# Mutating an antibody Fv against a bacterial DUF3791 domain-containing protein

The starting design is an antibody Fv that sits on a largely helical, acidic face of a bacterial DUF3791 domain-containing protein. Every structure and binding outcome described here is computed, not measured.

Target: MMTDEKIKNSSELEFAVFCIENVAAKLGVDAERVYQAFTEQSDILNGYIVPEYEVLHTQSREYIVDDLLDLMKERGVEV

Starting design: VH: QVQLVQSGAEVKKPGASVKVSCKAFGYTFESQLMHWVRQAPGQGLEWVGWIIFDDGEARYAQKFQGRVTMTRDTSISTAYMELSRLRSDDTAVYYCARSIDKRFRIVIAYWGQGTMVTVSS VL: DIQMTQSPSSVSASVGDRVTIACQASQSVRHRLNWYQQRPGKAPQLLIYKASNLHSGVPSRFSGSGSGTDFTLTINSLQPEDFATYYCQQVLRLPFTFGGGTKLEIK

Predicted structure:
Amino acid sequence: MMTDEKIKNSSELEFAVFCIENVAAKLGVDAERVYQAFTEQSDILNGYIVPEYEVLHTQSREYIVDDLLDLMKERGVEV
Amino acid sequence: QVQLVQSGAEVKKPGASVKVSCKAFGYTFESQLMHWVRQAPGQGLEWVGWIIFDDGEARYAQKFQGRVTMTRDTSISTAYMELSRLRSDDTAVYYCARSIDKRFRIVIAYWGQGTMVTVSS
Amino acid sequence: DIQMTQSPSSVSASVGDRVTIACQASQSVRHRLNWYQQRPGKAPQLLIYKASNLHSGVPSRFSGSGSGTDFTLTINSLQPEDFATYYCQQVLRLPFTFGGGTKLEIK
């Protein structure tokens, strides 16, 4: 997880975990699969979730999950 | 329907501060973002910042950082914007505006009537 | 900051015309683009959010399209009440910048 991470504080870490777990719940898969999709198949964790924390964390869970699913489609990422 | 009613026009001298209020009326109030946007006479719209009603967390455009403070009082459904060390180029109409709903907090939908703040010597 | 450029800065058109207004972002904002209408002396009003979603109560002659950096607001069959200034706004990154506006005048 930490080899390419830009997570700088606990709030961003907590938010990253929130995103991964809620996407996993929505898709009905293990969180590890989503983590791998966001860090190995794509740069979604370090290239989007962490840098966009300031705006993204202020949105609802439903919005955040739908936004991340849309981003996965845009980047051809599946779990 | 949501209505936002702002405090009245203000005339200030350079170096002073102004505090604009924005009271929400309407349906059951839910946790929302209150945005503040200003418009200088004859000019376009400029985003100043927002405040989250639930916890009071606020974010400001960099050019206002250190001069603006946004607060709220949830018991009376009122948001406030205070701008300090006023300059003549702060002369503008200041709008409060609420997000469309709790799901799309970055979408501004309901605007107050605006508060004219005039800064002149 | 993400800069938003609107064109044209003004346009004159007749009732019944189709008008298009362009908005360009200095970098991709994906679909996080809103459109507002401001009539003279009034507060802005939301028309479209998320690039193409029509806000409740907005007439169907208004539509939005685009993603990334290039966006369009279209007004089909222009009506007299559409005389206003139109603003785009990106909501990807702070500060949530607006375009410079497009003033629509009805002949």

Binder residues carry the prefix H: (heavy chain) or L: (light chain), and target residues have none. Numbering runs sequentially along each chain.

In CDR-L1, L:R30 and L:R32 form salt bridges with D67 and hydrogen-bond to Y48. Other arginines meet other acids: L:R93 pairs with E52, H:R59 with E54, and H:R103 with E62 and D66. H:W50, L:L94 and L:F96 gather around V55, while CDR-H3 lies along T58, Q59 and Y63.

## 1. H:E57N + H:R105T

The variant H:E57N + H:R105T leaves predicted binding about the same, so the starting design remains the running best. H:N57 loses the hydrogen bond to H57. H:T105 still hydrogen-bonds to T58 and Q59 but gives up the arginine's packing against Q59. The H:R103 salt bridge to D66 and the L:L94 contact with E54 also go, with no evident net cost.

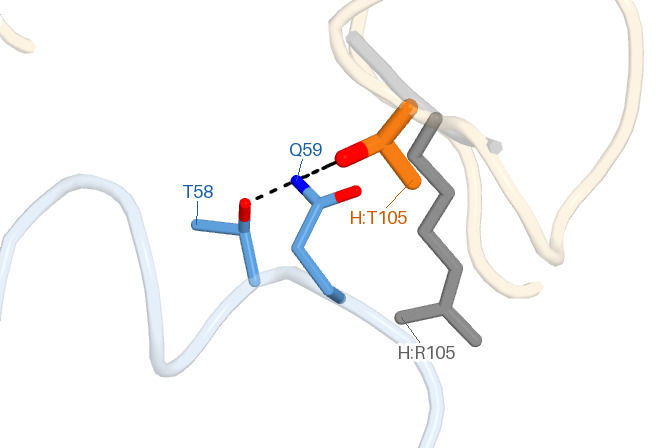
H:R105T beside target T58 and Q59, with the old side chain gray, the new one orange and target residues blue. Dashes in these pictures mark polar contacts in a single prediction; some don't hold up in repeat predictions, and the text doesn't count them.

## 2. H:R103Y

H:R103Y is predicted to strengthen binding and becomes the running best. The arginine in this CDR-H3 position forms salt bridges with E62 and D66. Tyrosine keeps the packing against E62, hydrogen-bonds to D66 and also rests on Y63. A ring with a polar tip seems to suit this patch better than a positive charge, despite the nearby acids.

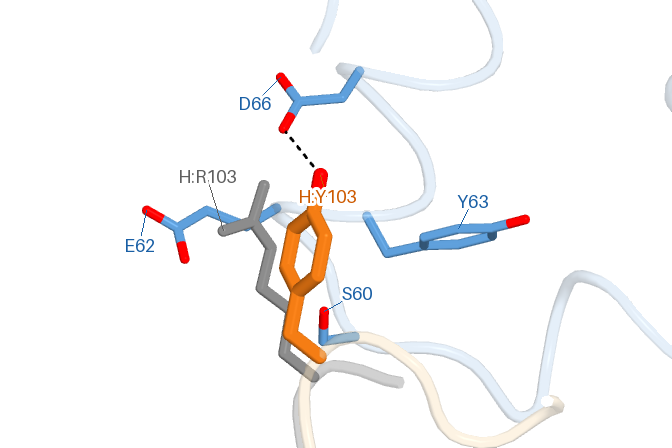
H:R103Y with target S60, E62, Y63 and D66.

## 3. H:I106H + L:R32K

With H:I106H + L:R32K the modelled interaction gets stronger, and both mutations are carried forward. In CDR-H3, isoleucine only grazes V55, Q59 and Y63, whereas histidine hydrogen-bonds to T58 and lies against Q59. L:K32 preserves the arginine's hydrogen bonds to Y48 and Y63 and its salt bridge to D67. The new contacts belong to the histidine, but neither mutation is tested alone, so the credit cannot be assigned.

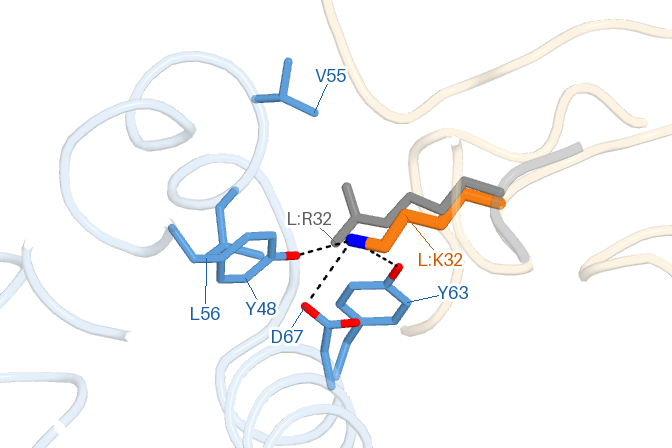
L:R32K among target Y48, V55, L56, Y63 and D67.

## 4. H:R105N

The predicted effect of H:R105N is neutral, and the running best stands. Asparagine keeps the hydrogen bond to the T58 backbone, and its own backbone still bonds to Q59. Packing against Q59 and S60 disappears, as does the contact of H:I52 with T58. Together with the earlier threonine, this suggests that the long, charged side chain is dispensable while the hydrogen bonding survives.

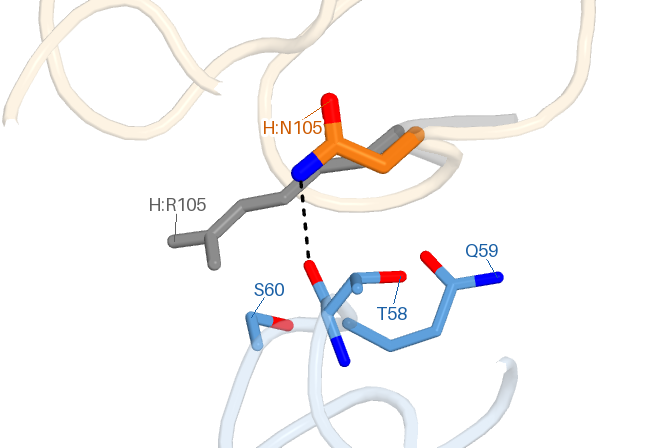
H:R105N next to target T58, Q59 and S60.

## 5. L:R93V

L:R93V is expected neither to help nor to hurt, and is not kept. This CDR-L3 position loses its salt bridge to E52, and valine hardly reaches E52 or V55. Elsewhere H:H106 settles against V55 and L:L94 leaves E54. The E52 charge pair appears to contribute little.

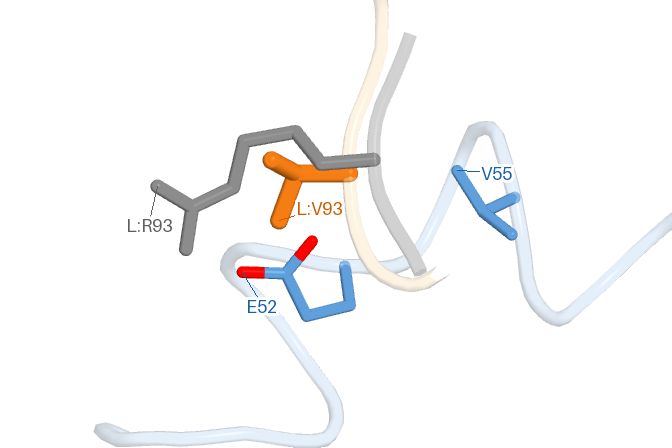
L:R93V near target E52 and V55.

## 6. L:K32F

L:K32F is predicted to destabilize the complex severely, so lysine stays. Its ammonium group links Y48, Y63 and D67, whereas phenylalanine has neither charge nor a side-chain donor and merely brushes them. L:R30 also loses its hydrogen bond to the D67 backbone. Loss of this polar network is the likely cause, and a new contact between L:L92 and E52 does not compensate.

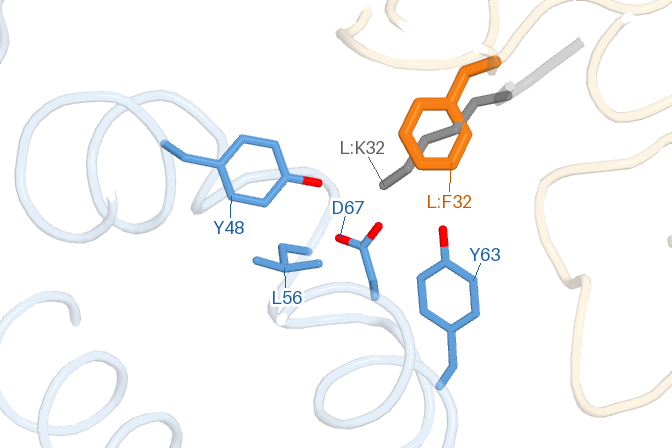
L:K32F with target Y48, L56, Y63 and D67.

## 7. L:V91S

Predicted binding is essentially unchanged by L:V91S, and the running best keeps valine. Both side chains make only glancing contact with V55, so this CDR-L3 position seems to have little interaction to lose.

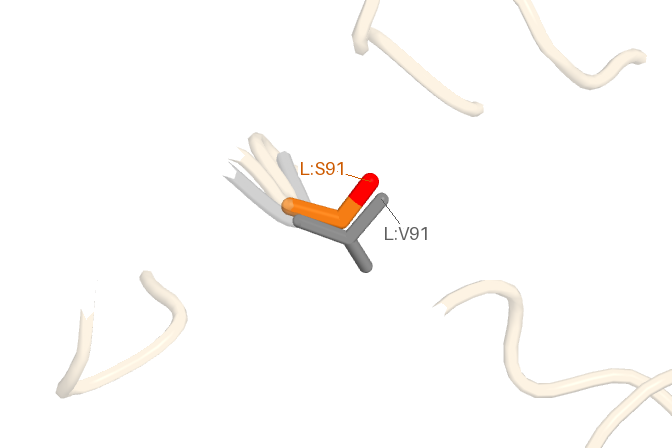
L:V91S, with no target residue close enough to be drawn.

## 8. H:R59K

H:R59K leaves the modelled interaction about as strong as before and is set aside. Lysine in this CDR-H2 position still lies against E54 but no longer forms the salt bridge. As at E52, the charge pair looks optional.

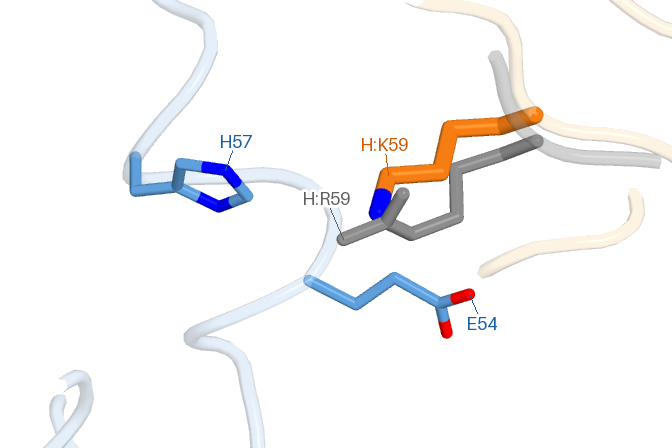
H:R59K beside target E54 and H57.

## 9. L:R93K

L:R93K has no clear predicted effect, so arginine remains. Lysine retains the E52 salt bridge, while H:H106 gains a hydrogen bond to the V55 backbone and L:L94 loses contact with E54. Arginine, lysine and valine all fare alike, which points to a tolerant position.

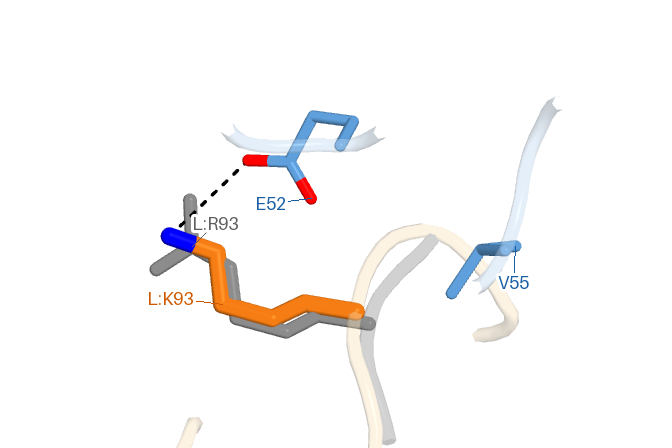
L:R93K near target E52 and V55.

## 10. L:K32M

The predicted effect of L:K32M is strongly negative, and the variant is dropped. Methionine scarcely engages Y48, Y63 or D67, and L:R30 again loses its bond to the D67 backbone. Because methionine is flexible and close to lysine in size, the missing charged donor is a better explanation here than excess bulk.

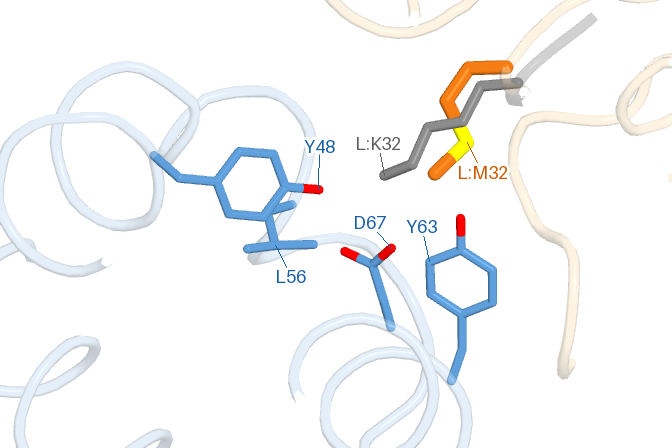
L:K32M among target Y48, L56, Y63 and D67.

## 11. L:K32W

L:K32W is predicted to weaken binding greatly, leaving the running best as it is. The prediction yields no reliable placement, so there are no new contacts to interpret. Tryptophan cannot reproduce lysine's salt bridge to D67, a limitation it shares with phenylalanine and methionine.

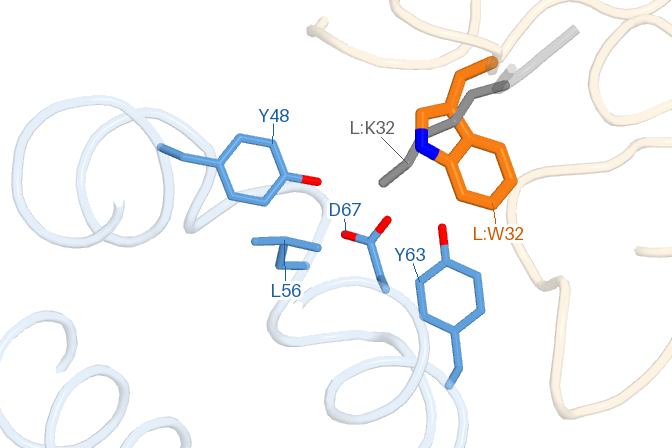
L:K32W with target Y48, L56, Y63 and D67.

## 12. H:W50S + H:I52N

With H:W50S + H:I52N, predicted binding holds roughly steady, and neither mutation is adopted. In CDR-H2, tryptophan covers V55 and T58, and isoleucine touches T58. Their small polar replacements make no lasting target contact. H:H106 gains packing against V55, which may offset some of the loss, but the contacts do not fully explain this tolerance.

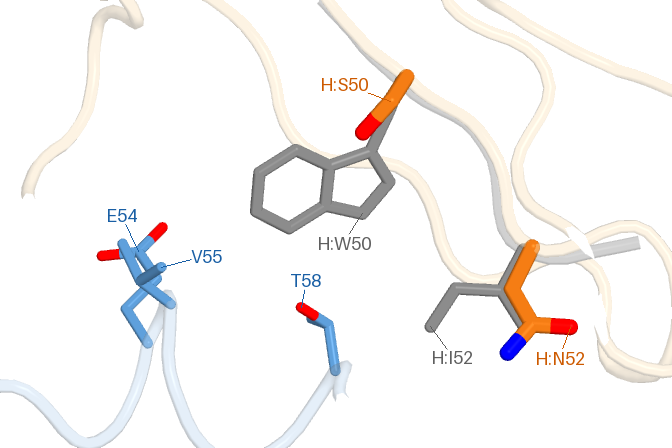
H:W50S + H:I52N beside target E54, V55 and T58.

## 13. L:R30T

L:R30T is expected to hurt binding and is not carried forward. Arginine forms salt bridges with D67 and E74, hydrogen-bonds to Y48 and the D67 backbone, and lies against L71. Threonine holds none of these contacts, probably because it is too short to span the gap from CDR-L1.

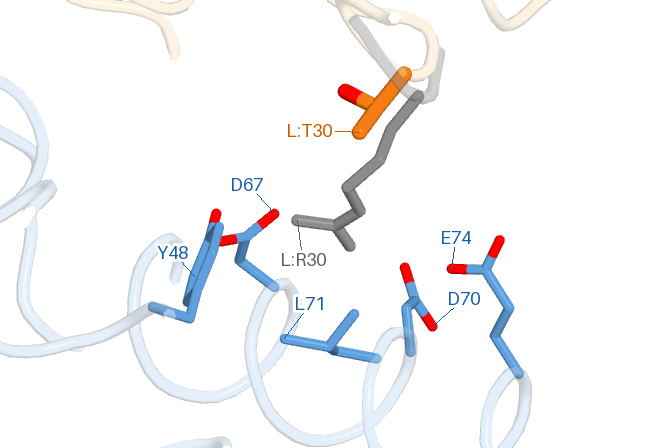
L:R30T with target Y48, D67, D70, L71 and E74.

## 14. H:F104D

H:F104D is predicted to stabilize the complex, giving a new running best. Aspartate packs against Y63, as phenylalanine does, and adds a hydrogen bond to Q59. Next door, the H:Y103 backbone gains a hydrogen bond to S60, while H:R105 stops packing there. Although it brings another acid to an acidic surface, the small polar side chain may let CDR-H3 fit the target's loop more closely.

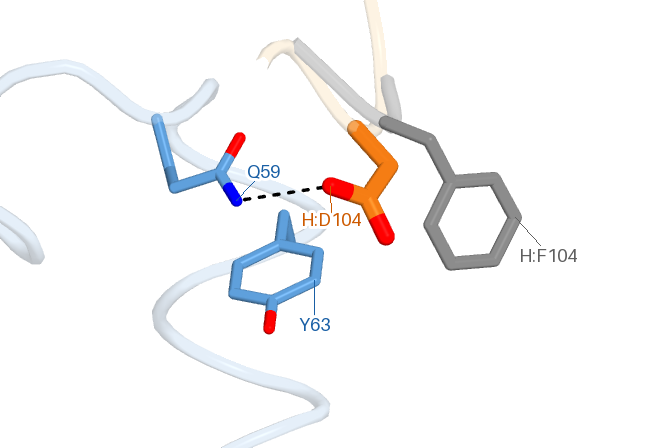
H:F104D next to target Q59 and Y63.

## 15. L:R30Y

L:R30Y makes little difference to predicted binding, so arginine is retained. Tyrosine gives up the salt bridges and hydrogen bonds but rests against Y48 and L71. L:L92 and L:R93 gain packing against E52, and H:R59 loses its packing against E54. Set beside the threonine result, this suggests that reaching the target matters more here than charge.

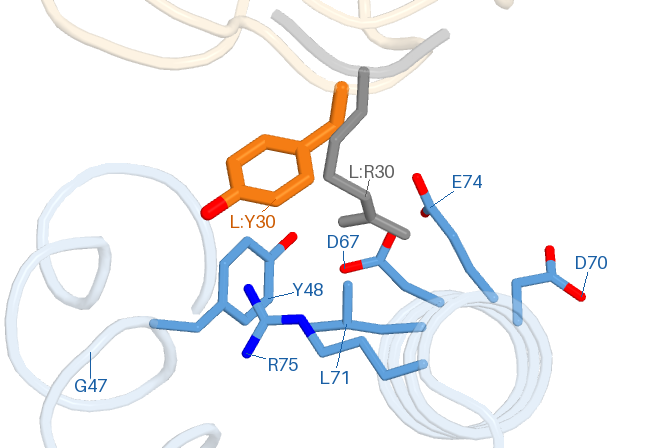
L:R30Y among target G47, Y48, D67, D70, L71, E74 and R75.

## 16. H:D104Y

The modelled interaction gets weaker with H:D104Y, and aspartate stays. Tyrosine keeps the Y63 contact but loses the hydrogen bond to Q59. The H:Y103 backbone bond to S60 also goes, and H:R105 returns to S60. This restores the pattern seen with phenylalanine, supporting the inference that those hydrogen bonds are worth more than an aromatic ring here.

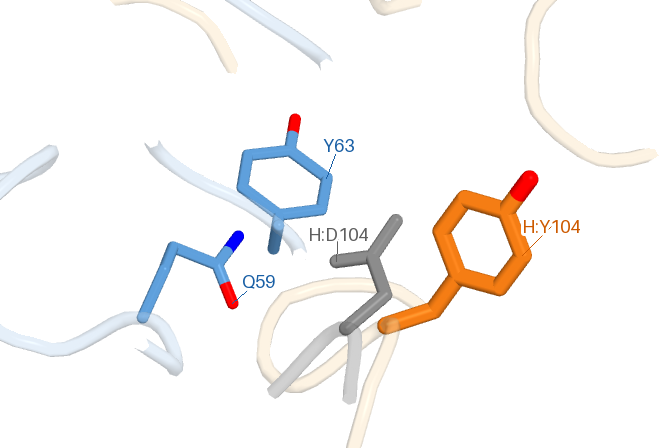
H:D104Y beside target Q59 and Y63.

## The overall best design

Variant 14 is the overall best, carrying H:R103Y + H:F104D + H:I106H + L:R32K. Its predicted binding is far stronger than that of the starting design, and its interface is modelled with confidence. It also shows a salt bridge between the unmutated L:K50 and D70.

Final design: VH: QVQLVQSGAEVKKPGASVKVSCKAFGYTFESQLMHWVRQAPGQGLEWVGWIIFDDGEARYAQKFQGRVTMTRDTSISTAYMELSRLRSDDTAVYYCARSIDKYDRHVIAYWGQGTMVTVSS VL: DIQMTQSPSSVSASVGDRVTIACQASQSVRHKLNWYQQRPGKAPQLLIYKASNLHSGVPSRFSGSGSGTDFTLTINSLQPEDFATYYCQQVLRLPFTFGGGTKLEIK

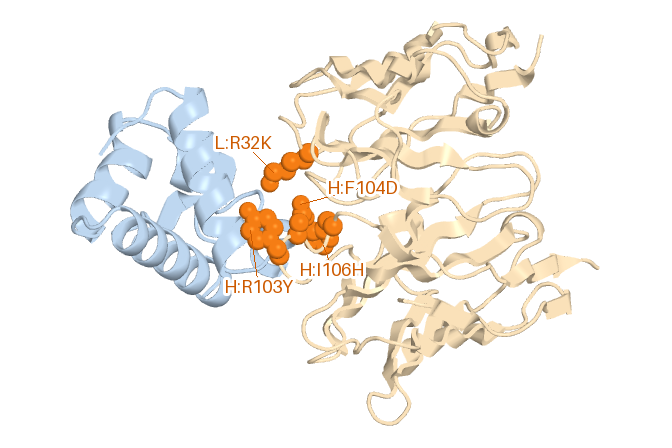
The whole final complex, with the target pale blue, the binder pale orange and side chains that differ from the start as orange spheres.

## What this target wants from a binder

Above all, the predictions favor a positively charged hydrogen-bond donor at L:32, where lysine or arginine joins Y48, Y63 and D67. At L:30 they favor a side chain long enough to reach Y48 and L71, either arginine or tyrosine.

In CDR-H3 they favor residues that both pack and hydrogen-bond: tyrosine at H:103 against E62, Y63 and D66, and aspartate at H:104 against Q59 and Y63. Histidine at H:106 fits this pattern, though its predicted benefit is seen only together with L:R32K.

Positions H:50, H:52, H:57, H:59, H:105, L:91 and L:93 tolerate the replacements tried, so a visible contact, even a salt bridge, need not be an important one. The choices to avoid, according to the predictions, are an uncharged hydrophobic residue at L:32, a short side chain such as threonine at L:30, and an aromatic ring at H:104.